Shaping an antibody against a Thermoprotei phosphohydrolase

A glutamate sits on one helix of the target, with an arginine and a lysine about a turn away and hydrophobic side chains beyond them. The target is a phosphohydrolase from Thermoprotei, possibly a single domain of it, and the binder is an antibody Fv. Every structure and outcome here reflects how a prediction model sees the interface, and none comes from an experiment.

Target: MNRSNIETKLITTVKSLVKIIMGNDEAHGYPHIERVEKLALWIASHYENQVDKELLLISILLHDIGRFTPKANEVNHAVVSAEIAEKILRCLGYPEDRISLVKDIIKSHSYSLNIEPKNIEAKILSDADKLDALGAIGIARVFIHSARFNRSLIDSLNHFKEKIVKLPSLMYTEVARKEAMKRLKIVLDFIKSLEEELKFIGKIDKTKWT

Starting antibody: VH: QVQLQQSGPELVRPGASVKMSCKASGYTFTDFFIHWVKQRPGQALEWIGMIEPHKGEETLNQKFRGKATLNVDKSSNTAYMQLSSLTSEDSAVYYCARLERTMMYWGQGTTLTVSS VL: DIQMTQSPASLSASVGETVTITCRASENIYFYFTWYQQKQGKSPQLLVYNADKLKEGVPSRFSGSGSGTQFSLKINSLQPEDFGGYFCQHTLGDTYTFGGGTKLEVK

Folding the sequences together gives this model.
């Protein structure tokens, strides 16, 4: 990106902490954070001068920080991540009013919380996070998650059909929605192929093909 | 409030070109694509294409390649469609529209009559 | 390209009747489907998005249903203002195909 990005000491410190904490898991680790950052900056390039880039970058880096904590088994990971982000940013001396904005942005990125984003940074993060769940990368992420958590092939297929297919309709920016539709095509082709292969090997009869 | 104000009726001869406009107000113009739709009298709606207004990237229905060209002027919040090599088949009402997630806002339409 | 087949092309009904208009997609479009109403001489107006969600302000006598390849618009207890044109559209991908339309006329 050729725009003026402000890489401050704060951002560098947060990035280093997140890289250590999140690890290298391709589905939910630091590699996911890196992809979301690049996707978010691409979306942001369509809104020049409307985006607080420091606010956006900090929120991207911290949006999933709580995902691997024990509390995330009981509470939505976006809520846990917002709580952890608050503590980190307070320790680093970030202003309280801006910490509050970061928390709101992080909470609204999870569609399961049903919280409407209040600013463009929240819309961009939400859209970028959903884009990383689509396309070939999205397919890979589903199965990396399923292997880690012992989810069956059928349950993974149902996850695509019940959630992933809907993601383009949940985009806030039109540029993200257009890219999401492109990436969705890959997912739909994959679903169709997977269903055909399952038919071939053991679900040829009527009751297995609804 | 979102408004799309289209240019007035056009009467042109076969073989000519025409350029019609769609001026947007009530929102940030570069945040949303502008779609164009054709409707001949008594017939169905036909999607022509769309344009991304920040970078000016158009996507056209294959049927309209070579016929329609889409442009924007960000300084005036206006989208344009040019139709070339006009024939009587091009006589129609042309709409511009904006999509916000699932909700379209439509212009009032521009009537084009191609007559010898 | 995904084709949308809308039926009937024309429908006559009386005020107070219930009517159903249908649309079929040539392939699975999930819930990426929209209904529009168009009065003569006016711009199209959104009625139903995502197959079954009513636009705010649309009377509850309208309802959309369906998914995959089969979709319906039902109008309960027709009112005089409901006569006019109806169009379906798929919204899957980056092409936007409309159905052929239905003209709803007073009997």
């Amino acid at each position: 990106m050729n725009r003026s990005n402000i890489e401050t000491k704060l951002i560098t410190t947060v990035k280093s902490l997140v890289k250590i904490i999140m690890g290298n898991d391709e589905a939910h680790g630091y590699p996911h954070i890196e992809r979301v950052e690049k996707l978010a900056l691409w979306i942001a390039s369509h809104y020049e001068n409307q985006v607080d880039k420091e606010l956006l970058l900090i929120s991207i880096l911290l949006h999933d920080i709580g995902r691997f904590t024990p509390k995330a088994n009981e509470v939505n990971h976006a809520v846990v991540s917002a709580e952890i982000a608050e503590k980190i940013l307070r320790c680093l001396g970030y202003p309280e009013d801006r910490i509050s904005l970061v928390k709101d942005i992080i909470k609204s990125h999870s569609y399961s919380l049903n919280i409407e984003p209040k600013n463009i940074e929240a819309k961009i993060l939400s859209d970028a996070d959903k884009l990383d769940a689509l396309g070939a990368i999205g397919i890979a992420r589903v199965f990396i998650h399923s292997a880690r958590f012992n989810r069956s092939l059928i349950d993974s297929l149902n996850h695509f059909k019940e959630k992933i297919v809907k993601l383009p309709s949940l985009m806030y920016t039109e540029v993200a929605r257009k890219e999401a539709m492109k990436r969705l095509k890959i997912v739909l082709d994959f679903i169709k192929s997977l269903e055909e292969e399952l038919k071939f090997i053991g679900k040829i009869d009527k009751t297995k093909w609804t | 409030q979102v408004q799309l104000q289209q240019s007035g009726p056009e009467l042109v001869r076969p073989g000519a070109s025409v350029k019609m406009s769609c001026k947007a107000s009530g929102y940030t113009f570069t945040d949303f694509f502008i779609h164009w739709v054709k409707q001949r009298p008594g017939q169905a709606l036909e999607w022509i294409g769309m344009i991304e207004p920040h970078k000016g990237e158009e996507t056209l229905n294959q049927k309209f390649r070579g016929k329609a060209t889409l442009n924007v002027d960000k300084s005036s919040n206006t989208a344009y469609m040019q139709l070339s090599s006009l024939t009587s088949e091009d006589s129609a009402v042309y709409y511009c529209a904006r999509l916000e997630r699932t909700m379209m806002y439509w212009g009032q339409g521009t009537t084009l009559t191609v007559s010898s | 390209d995904i084709q949308m087949t809308q039926s009937p092309a024309s429908l006559s009904a009386s005020v107070g009747e219930t009517v159903t208009i249908t649309c079929r997609a040539s392939e699975n479009i999930y819930f990426y489907f929209t209904w529009y109403q168009q009065k003569q001489g006016k711009s199209p107006q959104l009625l139903v998005y995502n197959a079954d969600k009513l636009k705010e302000g649309v009377p509850s006598r309208f309802s959309g249903s369906g998914s995959g390849t089969q979709f319906s618009l039902k109008i309960n207890s027709l009112q005089p203002e409901d006569f006019g044109g109806y169009f379906c559209q798929h919204t899957l991908g980056d092409t936007y195909t409309f159905g052929g339309g239905t003209k709803l006329e007073v009997k």

Numbering runs sequentially along each chain, following no antibody scheme. Antibody residues are marked VH or VL. Each candidate is built from the reference, the best design so far, and compared with it.

What happens with VH Thr30→Asp and VH Phe33→Leu, both in CDR-H1?

Result: The pair is predicted to weaken binding. VH Phe33 lies against target Glu174, Val175 and Lys178, with a backbone hydrogen bond to Glu174, whereas leucine only grazes the glutamate. VH Asp30 loses threonine's faint touch on target His46. VH Phe32 picks up contact with Glu174, but that apparently cannot replace a broad ring.

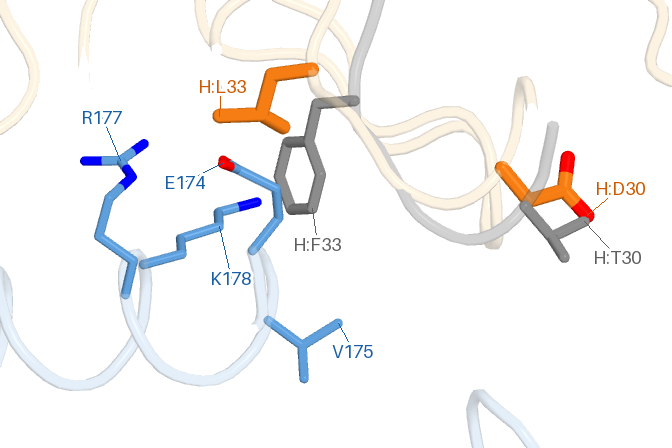
VH Phe33→Leu and Thr30→Asp near target Glu174, Val175 and Lys178, with old side chains gray, new ones orange and target residues blue. Dashes in these pictures mark polar contacts in a single prediction; a bond that most other predictions lack is treated as absent in the text.

How do VH Lys55→Leu in CDR-H2 and VH Arg101→Tyr in CDR-H3 fare?

Result: They are strongly disfavored by the calculation. VH Lys55 rests on target His46, while VH Arg101 forms a salt bridge with target Glu116 and leans on Tyr172. With both positive charges gone, the model cannot place the antibody reliably, and either change could be responsible.

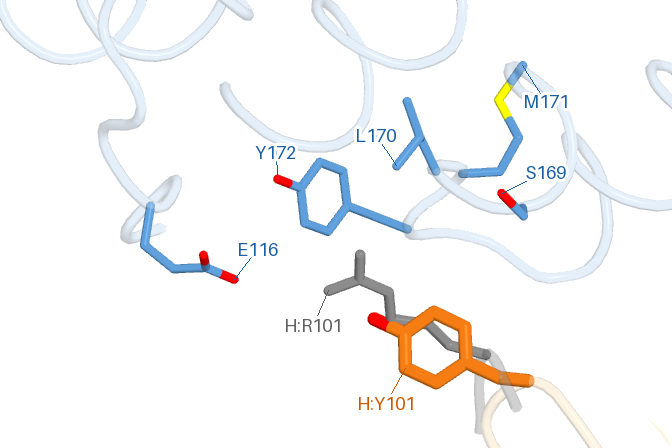
VH Arg101→Tyr near target Glu116, Met171 and Tyr172.

What about VL Leu92→Ala with VL Gly93→Ala, in CDR-L3?

Result: This candidate is expected to hurt a great deal. VL Leu92 meets target Leu188, and VL Gly93 brushes Met181. No dependable complex emerges with the alanines, perhaps because one shortens a hydrophobic contact and the other restricts the loop's backbone.

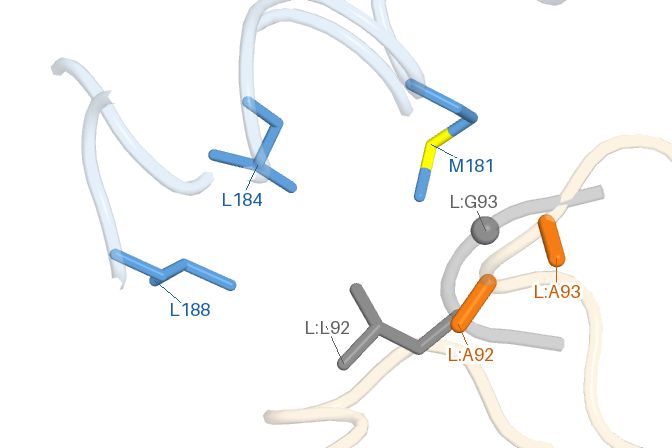
VL Leu92→Ala and Gly93→Ala beside target Met181, Leu184 and Leu188.

Where do VH Lys55→Arg and VL Gly93→Ser lead?

Result: The candidate is far inferior by the score. VH Arg55 keeps the contact with target His46 and adds a hydrogen bond to Ser45, while VL Ser93 skims Met181 as glycine does. These contacts do not explain the drop.

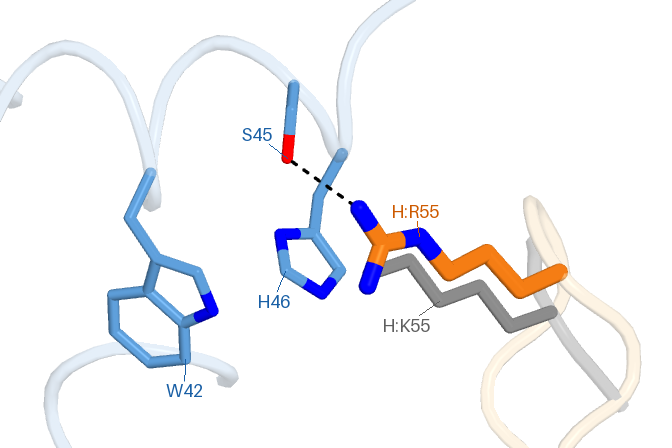
VH Lys55→Arg next to target Trp42, Ser45 and His46.

What comes of VH Asp31→Asn in CDR-H1 and VH Thr102→Gln in CDR-H3?

Result: They are predicted to strengthen binding, and both enter the reference. VH Asn31 stays against target Tyr47 and gains a hydrogen bond to Gln50. A neutral amide can donate as well as accept, which may suit a loop that also carries target Glu48. VH Gln102 just reaches target Arg177, where threonine has no lasting contact. Meanwhile VH His54 trades its bond to the target Ser45 backbone for contact with Glu48. Neither change can be credited alone.

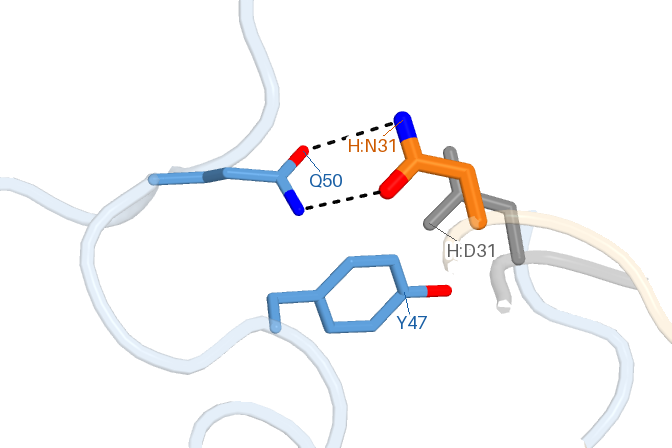
VH Asp31→Asn with target Tyr47 and Gln50.

How does CDR-L1 respond to VL Phe31→Pro and VL Tyr32→Gln?

Result: A large reduction in affinity is expected. VL Phe31 covers target Lys166 and Ser169. VL Tyr32 hydrogen-bonds to the backbone of target Val165 and nestles against Ser169, Met181 and Leu184. Without these rings the placement becomes uncertain, and proline may also distort the loop.

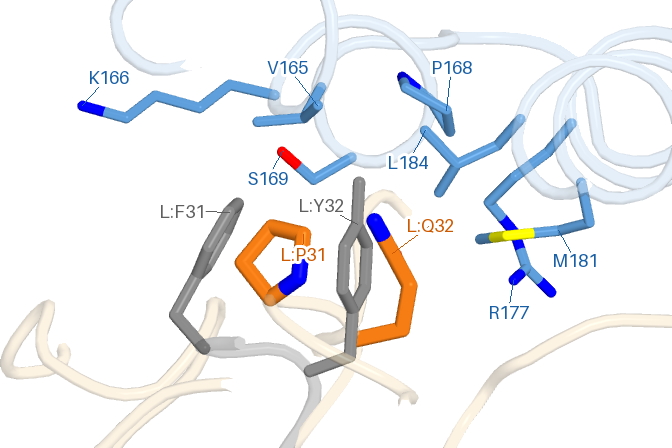
VL Tyr32→Gln and Phe31→Pro facing target Val165, Lys166, Ser169, Met181 and Leu184.

And if VL Tyr32→Gln is paired with VH Phe33→Arg?

Result: The calculation heavily disfavors the combination. Again there is no trustworthy arrangement to inspect. Glutamine can hydrogen-bond but lacks the ring that meets target Met181 and Leu184. Arginine, replacing the ring on target Glu174 and Val175, might bring unwelcome charge near Arg177 and Lys178.

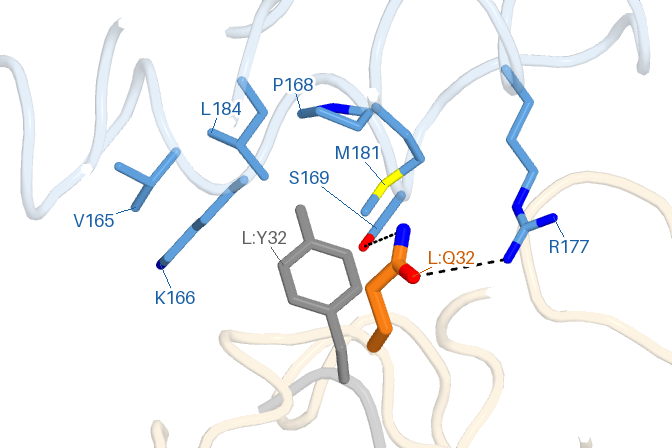
VL Tyr32→Gln among target Val165, Ser169, Met181 and Leu184.

What do VH Leu99→Met in CDR-H3 and VL Tyr30→Trp in CDR-L1 do?

Result: Together they are expected to enhance affinity, and the reference takes both. VL Tyr30 touches target Val165 and Leu188, and tryptophan extends that coverage to Lys161 and Ile191. VH Met99 only brushes target Glu174 and Arg177, where leucine sits firmly against Glu174. The larger ring on a mostly hydrophobic patch is the likelier explanation, though it is not tested alone.

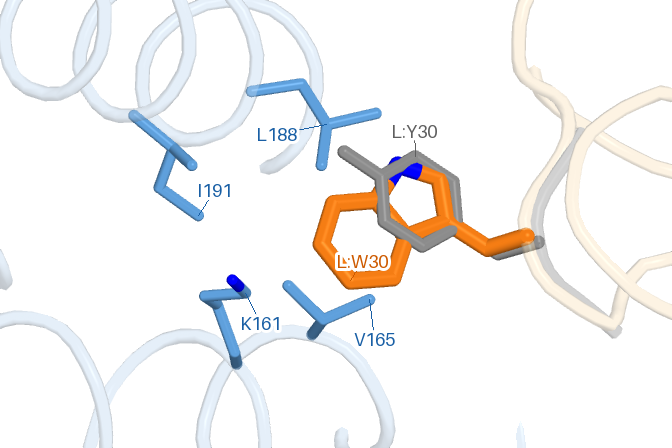
VL Tyr30→Trp against target Lys161, Val165, Leu188 and Ile191.

What follows from VH Glu52→Asp in CDR-H2 with VL Trp30→Tyr?

Result: This pair is inferior by the score. VL Tyr30 keeps target Leu188 and finds Trp209, but gives up Lys161, Val165 and Ile191. VH Asp52 hydrogen-bonds to target His46, which glutamate simply lies against, and VH Lys55 loses that histidine. The outcome fits a preference for tryptophan, although the CDR-H2 shift may contribute.

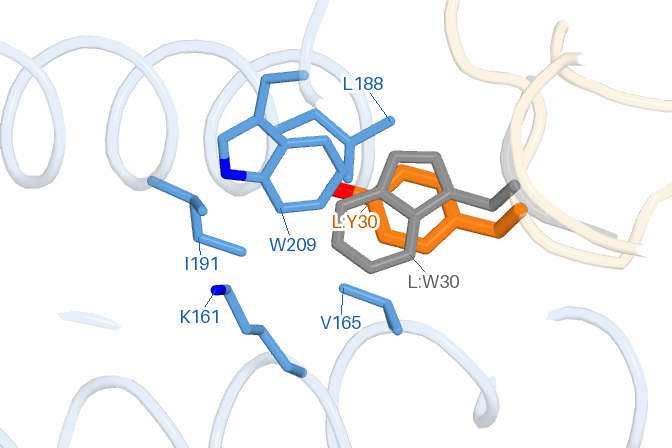
VL Trp30→Tyr with target Lys161, Val165, Leu188, Ile191 and Trp209.

How about VH Phe33→Val and VL Trp30→Glu?

Result: Binding is predicted to weaken sharply. VH Val33 retains only target Glu174, without the backbone bond, and VL Glu30 retains only Leu188, a poor partner for a charge. Hydrogen bonds from VH His35 to target Glu174 and VH His54 to target Glu48 vanish, as does the VH Glu52 contact with target His46, suggesting a wider loosening.

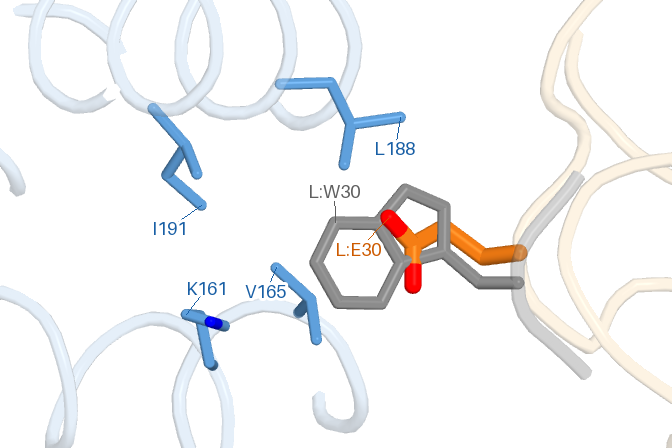
VL Trp30→Glu near target Lys161, Val165, Leu188 and Ile191.

What is the effect of VH Phe33→Val with VL Tyr32→Val?

Result: It is expected to hurt badly. The model settles on no convincing complex. Valine is hydrophobic, but probably too short to span target Glu174, Val175 and Lys178 from VH, and in VL it has no hydroxyl to offer the target Val165 backbone.

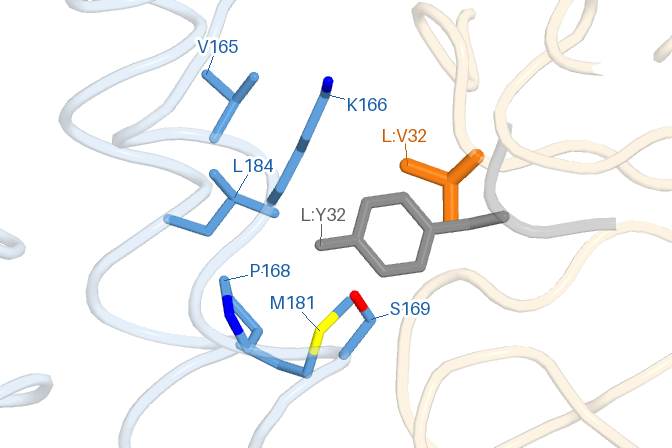
VL Tyr32→Val beside target Val165, Pro168, Met181 and Leu184.

How do VH Arg101→His and VL Leu92→Val compare with the reference?

Result: They are disfavored by the calculation. VH residue 101 moves from target Tyr172 to Arg177, and VL residue 92 from target Leu188 to Lys185. VL Ile2 also meets Lys185, and VL Glu27 forms a salt bridge with it while nearing the like charge of target Asp189. The antibody seems to shift, losing hydrogen bonds from VH Phe33 and His35 to target Glu174 and from VL Thr91 to target Arg177.

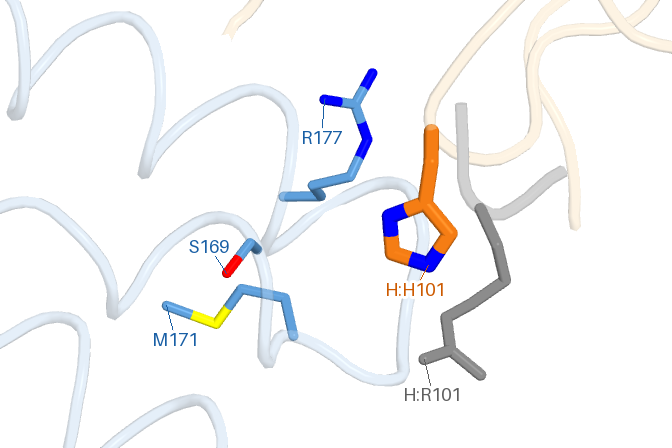
VH Arg101→His near target Ser169, Met171 and Arg177, with the old binder overlaid on the new pose.

What happens with VH Phe33→Ala and VL Gly93→Gln?

Result: Affinity is expected to fall steeply. VH Ala33 hardly reaches target Glu174, and VL Gln93 loses glycine's light touches on target Arg177 and Met181. VH His35, Glu52 and His54 shed the same contacts as in the Val33 and Glu30 candidate, hinting that the phenylalanine helps seat its neighbors.

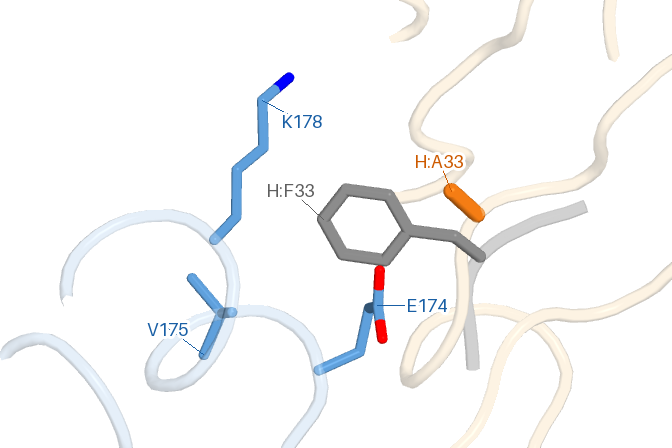
VH Phe33→Ala facing target Glu174, Val175 and Lys178.

What do VH His54→Tyr in CDR-H2 and VH Met103→Lys in CDR-H3 bring?

Result: The candidate is superior by the score and becomes the reference. VH Tyr54 keeps the contact with target His46 but drops histidine's hydrogen bonds to Glu48 and the Ser45 backbone. Neither residue at VH 103 steadily touches the target. VH Thr59 gains target Lys178, while VH His35 loses its bond to target Glu174. Tyrosine may fit His46 better, but the contacts leave the gain largely unexplained.

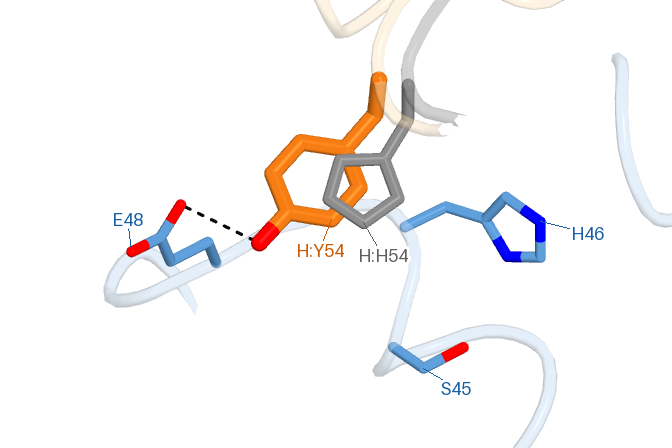
VH His54→Tyr with target Ser45, His46 and Glu48.

Where do VH Thr59→Gln in CDR-H2 and VL Gly93→Glu leave the design?

Result: The changes are expected to hurt. VH Gln59 turns threonine's contact with target Lys178 into a hydrogen bond, and VH His35 regains its bond to target Glu174. VL Glu93 loses glycine's slight contact with target Met181. The added bonds do not account for the decline; the cost may lie in replacing a flexible glycine.

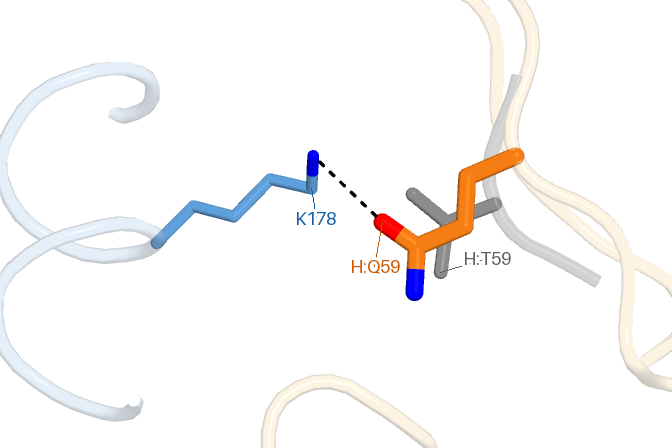
VH Thr59→Gln next to target Lys178.

What about VH Glu52→His with VL Tyr32→Glu?

Result: Much weaker binding is predicted, and no reliable placement is found. VH Glu52 lies against target His46 in the reference. VL Glu32 would put a charge where tyrosine meets target Pro168, Met181 and Leu184, a plausible cause, though the histidine may share the blame.

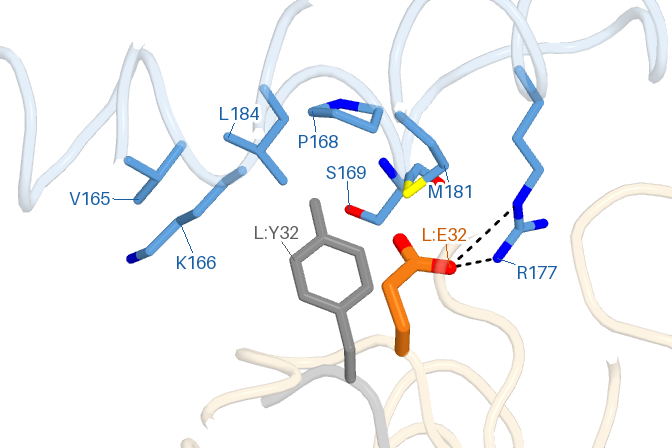
VL Tyr32→Glu among target Val165, Pro168, Met181 and Leu184.

The best design overall carries VH Asp31→Asn, His54→Tyr, Leu99→Met, Thr102→Gln and Met103→Lys, plus VL Tyr30→Trp. It is far superior to the start by the score, and its interface is modelled with confidence.

Final antibody: VH: QVQLQQSGPELVRPGASVKMSCKASGYTFTNFFIHWVKQRPGQALEWIGMIEPYKGEETLNQKFRGKATLNVDKSSNTAYMQLSSLTSEDSAVYYCARMERQKMYWGQGTTLTVSS VL: DIQMTQSPASLSASVGETVTITCRASENIWFYFTWYQQKQGKSPQLLVYNADKLKEGVPSRFSGSGSGTQFSLKINSLQPEDFGGYFCQHTLGDTYTFGGGTKLEVK

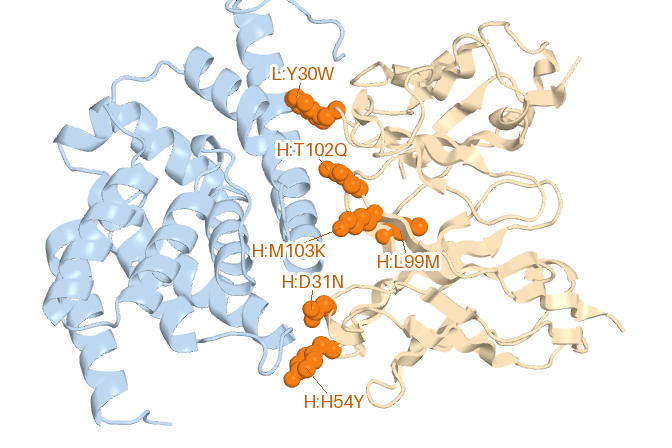
The whole final complex, target pale blue and binder pale orange, with side chains that differ from the start as orange spheres.

So what does this target want? The predictions favor aromatic rings on its helices: VH Phe33 over target Glu174, Val175 and Lys178, VL Trp30 across target Val165, Leu188 and Ile191, and VL Tyr32 against target Met181 and Leu184 while bonding to the Val165 backbone. VL Phe31 adds a ring at target Lys166 and Ser169, VL Leu92 adds hydrophobic contact at target Leu188, and VL Thr91 and Tyr96 hydrogen-bond to target Arg177. At the other edge, the favored design offers the amide of VH Asn31 to target Gln50 and gathers VH Glu52, Tyr54 and Lys55 around target His46.

Because every change comes with a partner, these preferences are inferences. The predictions argue against smaller or charged side chains at VH 33, VL 30 and VL 32, against shortening VL Leu92, and against replacing VL Gly93 or VH Arg101. They also warn against choosing a change just because it adds a hydrogen bond.